User: How can a small helical binder cover exposed hydrophobic side chains while also satisfying the charged groups beside them? That is the problem at this site on a DUF91 domain-containing protein.

Target sequence: MSPGKFNYEERHKYPHLIGEDTAVWTRFISKFPDKFDTVDYDVKVGSGSNTESIPDQSSKNYWALLTKKRIDVIAHKNSFVTIIEVKKRASLFTLGQILGYRFLYLREHPELHMVKTLIVCESISQDDRDVLSHHGIDFLIA

Starting 65-residue minibinder: HKMTEREGMEKLLILADKEIAYLEQRIKNFEGKGEEDAKYVKEAKKIKKEMREFADKLYQRLKNQ

The two are predicted to dock like this:
Amino acid sequence: MSPGKFNYEERHKYPHLIGEDTAVWTRFISKFPDKFDTVDYDVKVGSGSNTESIPDQSSKNYWALLTKKRIDVIAHKNSFVTIIEVKKRASLFTLGQILGYRFLYLREHPELHMVKTLIVCESISQDDRDVLSHHGIDFLIA
Amino acid sequence: HKMTEREGMEKLLILADKEIAYLEQRIKNFEGKGEEDAKYVKEAKKIKKEMREFADKLYQRLKNQ
């Protein structure tokens, strides 16, 4: 039984993905239709933020919940888990996102020894590609 | 400027209302699409109900200040 909540398939709309990112993800699936089996969209990770301006614990809990980081896609194939960030134009900000997501995801899933990362984008500058390569982060153009 | 308690609670209400609107759109987009989507929709409805209850209580607190 595949672990993701959704089949890896083209949809008219995806949870959390909006605008141009929806189109990029759809084109990616079209180009690589067998790459994954199932996916989860909008996966919350991390503890969220905290602020002293929120006085009671119940409200603090909701603040934390509502400020958690949100991973665009978690994709599953066999026993491998891949964290995916979808962008029209990827950048060093995208690198920061995916490195942070990997750290937080692994911290919350201690049964996993490793997790793959992938940036799916329409474009990315050569300098940013070089930085990604230095950090061992894969990308694919869609 | 350091955020006041009232300003923090107002921002929290905004965050909650945005999440409720997001959940409403997800329910609308996926309701009636199949058994896998039905589980997702049921979970979304439960979370939305809980979030709505919280947001309503928060609104009343702000209104009564």

Reply: A target helix presents Tyr62, Trp63 and Leu66, strands supply Asp42 and Arg70, and a loop carries Arg11 through His16. The binder meets them with two helices. All structures and binding effects here come from prediction, not from laboratory measurement.

User: Each step builds on the best design so far. What does L15M do in the binder's first helix?

Reply: The modelled interface improves, and Met15 is kept. Like leucine, it lies against target Trp63 and Leu66, but it also reaches Thr67, probably because it is longer and more flexible.

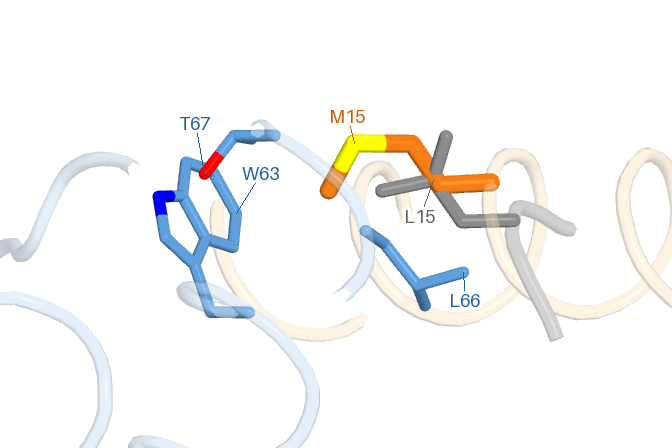
L15M beside target Trp63, Leu66 and Thr67, with the old side chain gray, the new one orange and target residues blue. Dashes in these pictures mark polar contacts in a single prediction; the description keeps to bonds found in a majority of the models.

User: What about R26M/K33Y?

Reply: The modelled interface improves, so both carry forward. Binder Arg26 only grazes target Asp42, whereas Met26 rests on Pro15, a suitably nonpolar partner. In the binder's loop, Lys33 has no steady contact and Tyr33 brushes target His12. Neither substitution can be credited alone.

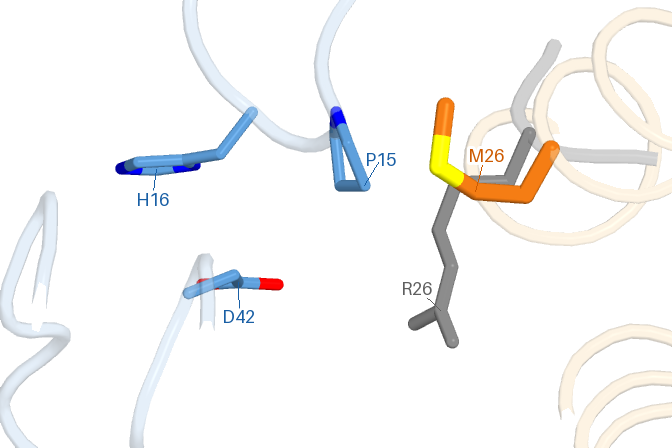
R26M near target Pro15, His16 and Asp42.

User: And E19R/F30D?

Reply: The modelled interface deteriorates sharply, and the binder cannot be placed reliably. Its Glu19 normally forms a salt bridge with target Arg70 and touches Leu66, while its Phe30 covers target Lys13, Tyr14 and Pro15. Arginine facing arginine plausibly causes repulsion, though the aspartate may contribute.

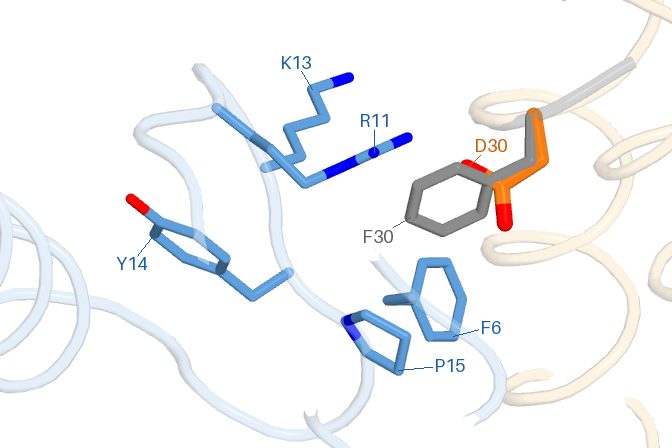
F30D, overlaid on the earlier pose, near target Lys13, Tyr14 and Pro15.

User: What happens with G8N?

Reply: A large deterioration of the modelled interface follows. In the first helix, Gly8 skims target Ser53, Ile54 and Trp63. Asn8 hydrogen-bonds to Ser53 and meets Trp63, but binder Met3 loses its packing against both, and binder Met26 leaves target Pro15. The added side chain may crowd out Met3, despite new contacts from binder Met9.

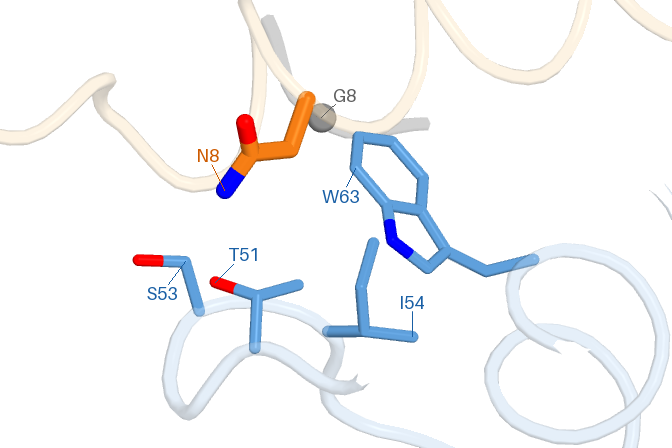
G8N beside target Ser53, Ile54 and Trp63.

User: How does L12F/E19L fare?

Reply: The modelled interface deteriorates severely, leaving no trustworthy arrangement. Binder Leu12 nestles among target Ser59, Tyr62 and Trp63, where phenylalanine may be too bulky. Leucine at 19 also cannot pair with the charge of target Arg70.

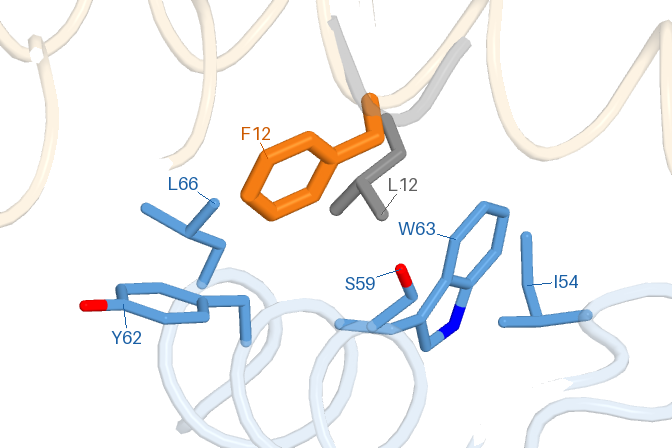
L12F, superimposed on the earlier pose, among target Ser59, Tyr62 and Trp63.

User: What does F30A do?

Reply: The modelled interface holds about level. Ala30 gives up the ring's contacts with target Lys13, Tyr14 and Pro15 and just reaches Arg11. Binder Tyr33 may compensate, now meeting target Arg11 and hydrogen-bonding to the His12 backbone.

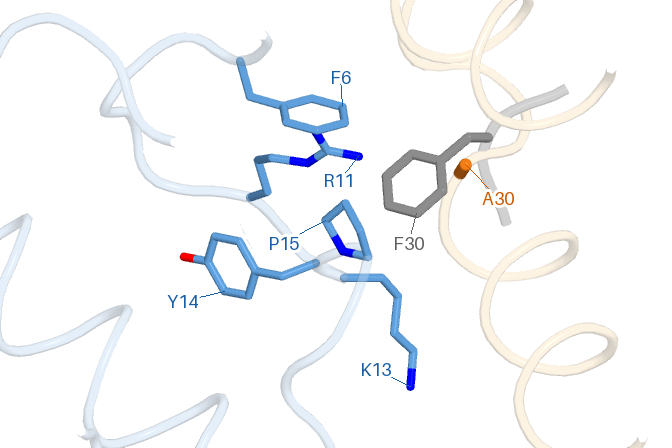
F30A near target Arg11, Lys13, Tyr14 and Pro15.

User: And E19Y/Y22D?

Reply: Here the modelled interface deteriorates greatly. Tyr19 lies against target Lys44 and Leu66, without the salt bridge. Asp22 pairs with target Arg70 instead, but sacrifices tyrosine's contact with His16 and hydrogen bond to Asp42. Binder Met26 also loses target Pro15. Relocating the acid apparently cannot replace the original arrangement.

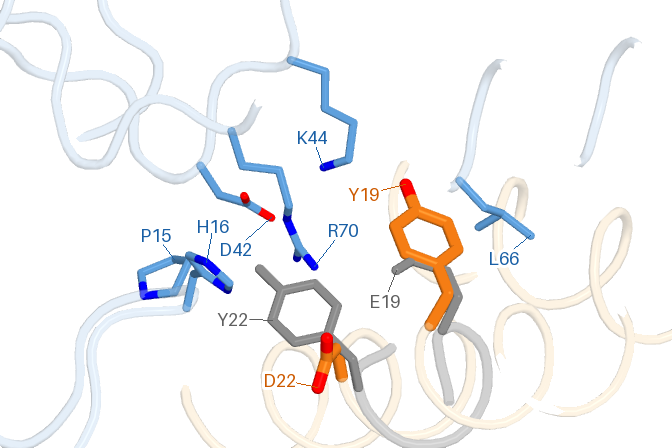
E19Y/Y22D with target His16, Asp42, Lys44, Leu66 and Arg70.

User: What about M15E?

Reply: The modelled interface deteriorates. Glu15 keeps target Leu66 but loses Trp63 and Thr67, and binder Met3 also leaves Trp63. A carboxylate probably suits this largely nonpolar patch poorly.

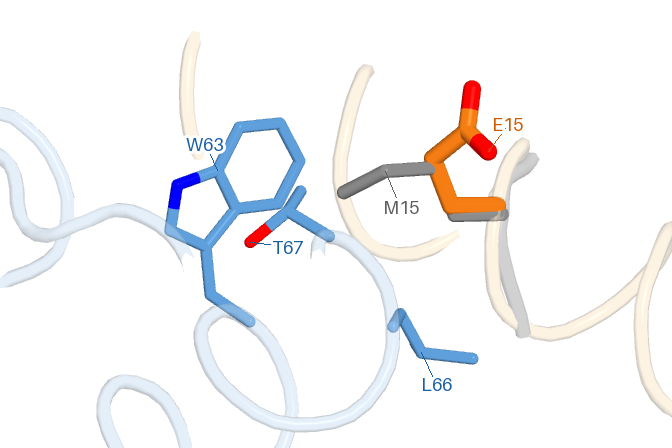
M15E beside target Trp63, Leu66 and Thr67.

User: What does E50K do in the second helix?

Reply: It leaves the modelled interface essentially unchanged. Either side chain only skims target Tyr62, suggesting that charge matters little here.

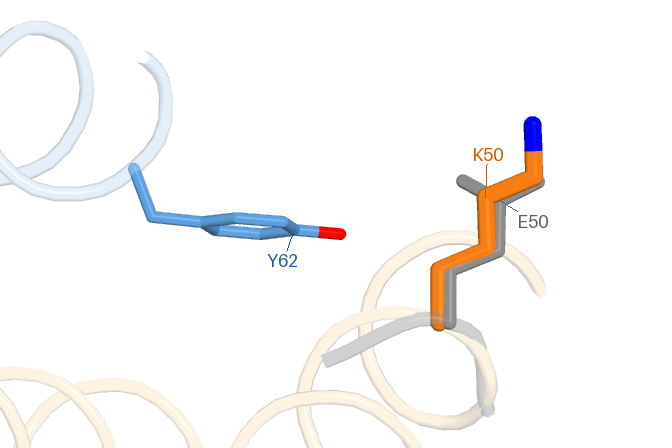
E50K near target Tyr62.

User: How about E36N/F54I?

Reply: The modelled interface deteriorates markedly. Binder Phe54 touches target Ser59 and Tyr62, while Ile54 keeps only Tyr62, and binder Arg61 loses its hydrogen bond to Ser59. Position 36 stays in marginal contact with target Lys5. The missing ring is a plausible cause, though this step does not isolate it.

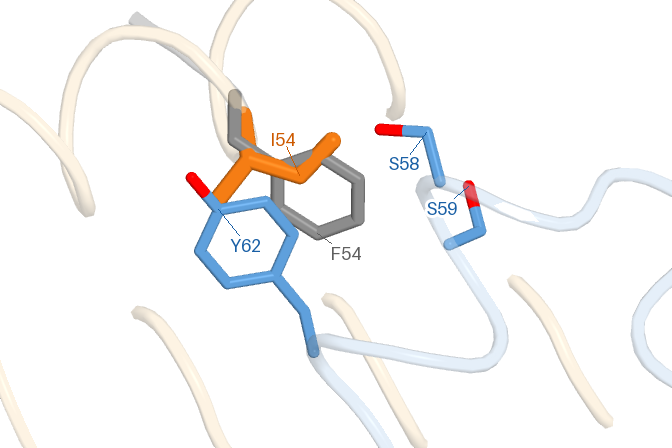
F54I beside target Ser58, Ser59 and Tyr62.

User: And T4H/M51I?

Reply: This pair makes the modelled interface deteriorate steeply. Binder Met51 sits against target Tyr62 and Leu66, which the shorter, branched isoleucine scarcely reaches. Position 4 grazes target Ser53 either way, but neighbouring binder Met3 loses its hold on target Ser53 and Trp63, including a backbone hydrogen bond. Either substitution could be responsible.

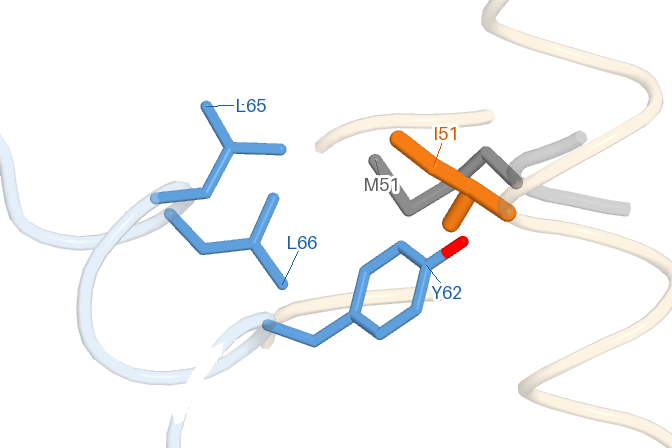
M51I near target Tyr62, Leu65 and Leu66.

User: What comes of N29G/E43Y?

Reply: The modelled interface is about as good as before. Binder Asn29 hydrogen-bonds to target Lys13, while Gly29 makes a backbone hydrogen bond with His12, perhaps an even trade. Tyr43 finds no steady partner, but Glu43 has only a faint contact with target Lys5 to lose.

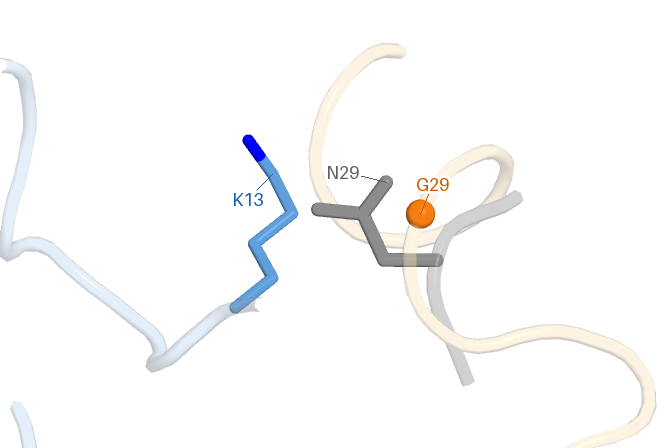
N29G beside target Lys13.

User: What about E19I/E36D?

Reply: The modelled interface deteriorates drastically, with no dependable placement. Isoleucine removes the charge facing target Arg70, while aspartate shortens a side chain hardly touching target Lys5 and Asn7. The lost salt bridge seems the likelier cause.

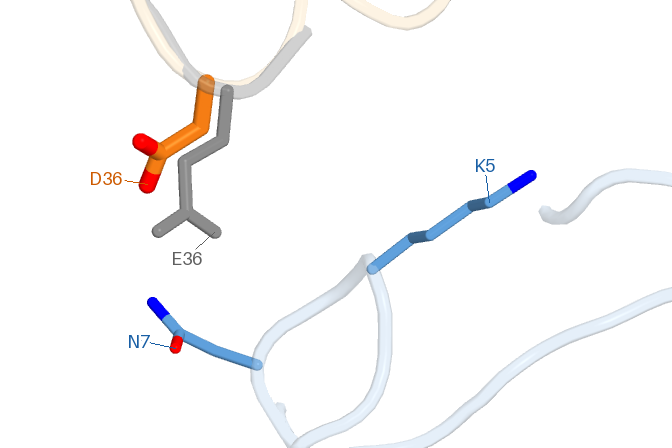
E36D, laid onto the earlier pose, near target Lys5 and Asn7.

User: And E19F/N29F?

Reply: Again the modelled interface deteriorates heavily, and the binder's position is uncertain. Phenylalanine side chains can supply neither the salt bridge to target Arg70 nor the hydrogen bond to Lys13, and their bulk may add to the trouble.

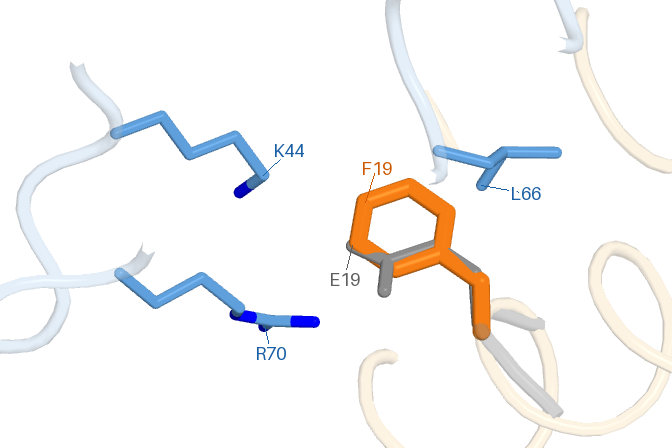
E19F, overlaid on the earlier pose, with target Lys44, Leu66 and Arg70.

User: How does M15Y/Y40L fare?

Reply: The modelled interface deteriorates. Tyr15 retains methionine's target partners, Trp63, Leu66 and Thr67. Binder Tyr40 spans target Phe6 and Pro15, whereas Leu40 reaches only Phe6. That loss may matter, as may the stiffer ring at 15.

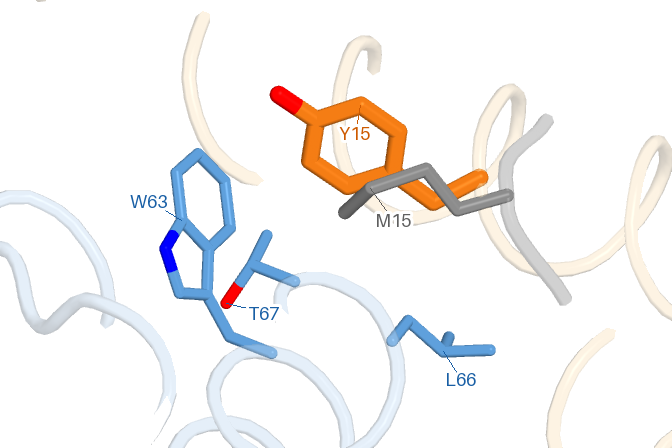
M15Y beside target Trp63, Leu66 and Thr67.

User: What happens with Q25R/D37I?

Reply: Deterioration of the modelled interface is severe, and no reliable pose emerges. Binder Gln25 has no steady partner, but Asp37 forms a salt bridge with target Arg11. Removing that acid is the more evident explanation, although the added positive charge could also hurt.

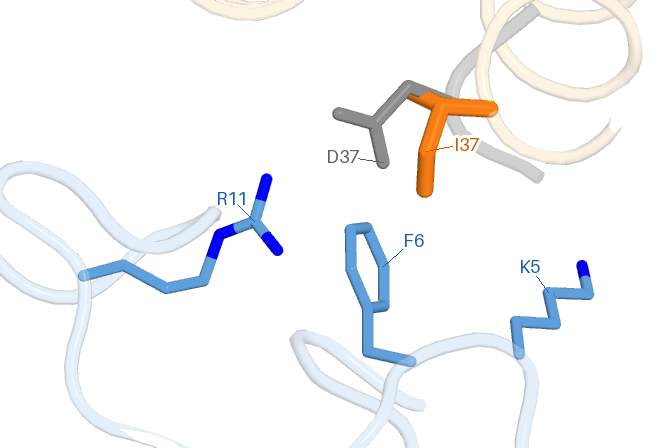
D37I, superimposed on the earlier pose, near target Lys5, Phe6 and Arg11.

User: And F30S?

Reply: There is little net change in the modelled interface. Ser30 only brushes target Arg11 and Pro15, but binder Tyr22, Asn29 and Tyr33 gain contacts with target His16, Tyr14 and Arg11, respectively. As with alanine, neighbours seem to make up for the ring.

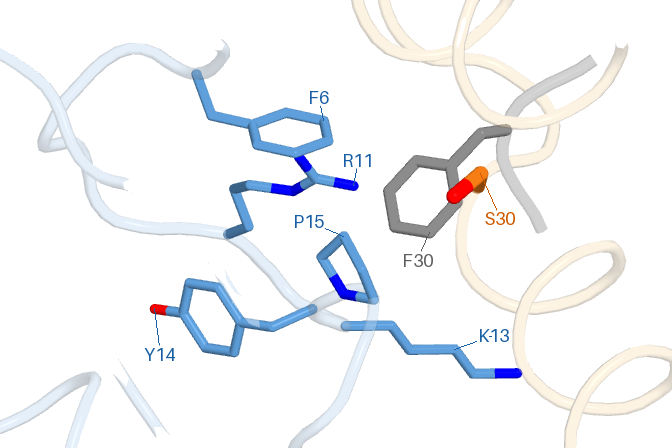
F30S near target Arg11, Lys13, Tyr14 and Pro15.

User: What about E36Q/D37E?

Reply: The modelled interface improves, making this the best design so far. Where Glu36 makes only glancing contact, Gln36 hydrogen-bonds to the backbone of target Lys5 and Asn7, bonds further to Asn7 and Arg11, and rests against Phe6. Glu37 preserves the salt bridge to Arg11, and binder Asn29, Phe30 and Tyr33 gain contacts with target His12. An amide both donates and accepts hydrogen bonds, which may help, but so may the longer acid.

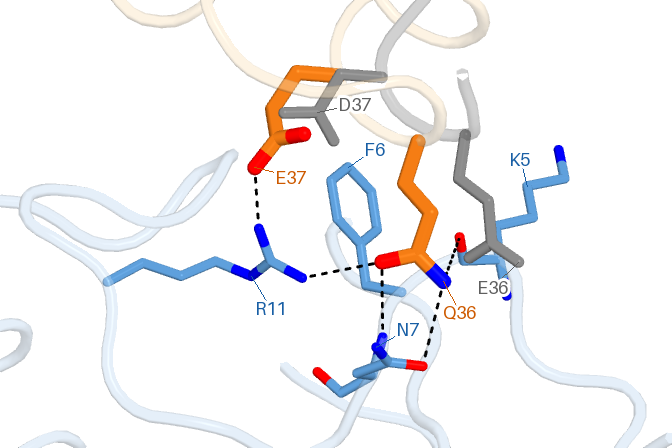
E36Q/D37E with target Lys5, Phe6, Asn7 and Arg11.

User: And M15L/E37N?

Reply: The modelled interface deteriorates sharply. Leu15 loses target Thr67, and Asn37 reduces the Arg11 salt bridge to a hydrogen bond. Binder Tyr22 also leaves target His16. The first step already ranks leucine below methionine, and losing the charge probably adds to the cost.

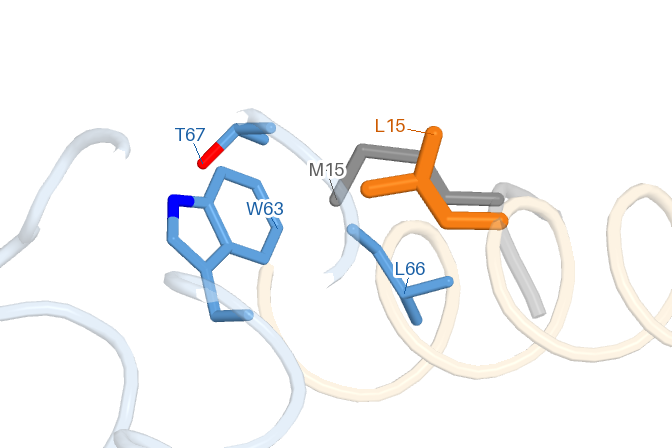
M15L beside target Trp63, Leu66 and Thr67.

User: Which design ranks highest overall?

Reply: The one carrying L15M/R26M/K33Y/E36Q/D37E, whose interface is confidently predicted and ranks far above the start.

Its sequence: HKMTEREGMEKLLIMADKEIAYLEQMIKNFEGYGEQEAKYVKEAKKIKKEMREFADKLYQRLKNQ

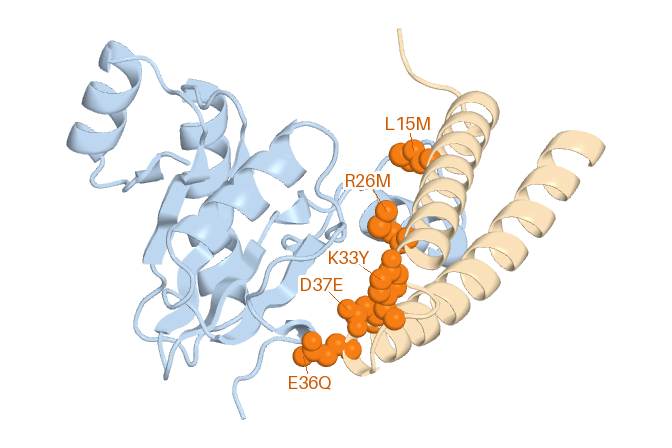
The final complex, with the target pale blue, the binder pale orange and the side chains of L15M/R26M/K33Y/E36Q/D37E as orange spheres.

User: What does this target want from a binder?

Reply: The predictions favor hydrophobic cover for the target helix around Tyr62, Trp63 and Leu66, supplied by binder Leu12, Met15, Met51 and Phe54. Methionine at 15 has the most direct support. They also favor acids at binder positions 19 and 37, facing target Arg70 and Arg11. Every variant lacking either acid fares far worse, though each carries a second substitution.

Around these, the favored binder has Tyr22 between target His16 and Asp42, Met26 and Tyr40 against target Pro15, and Gln36 along the target strand at Lys5 to Asn7. Binder positions 29, 30, 43 and 50 tolerate some change.

The predictions argue for keeping glycine at 8 and avoiding an acid at 15. Less certainly, they disfavor extra bulk at 12 and isoleucine at 51 or 54.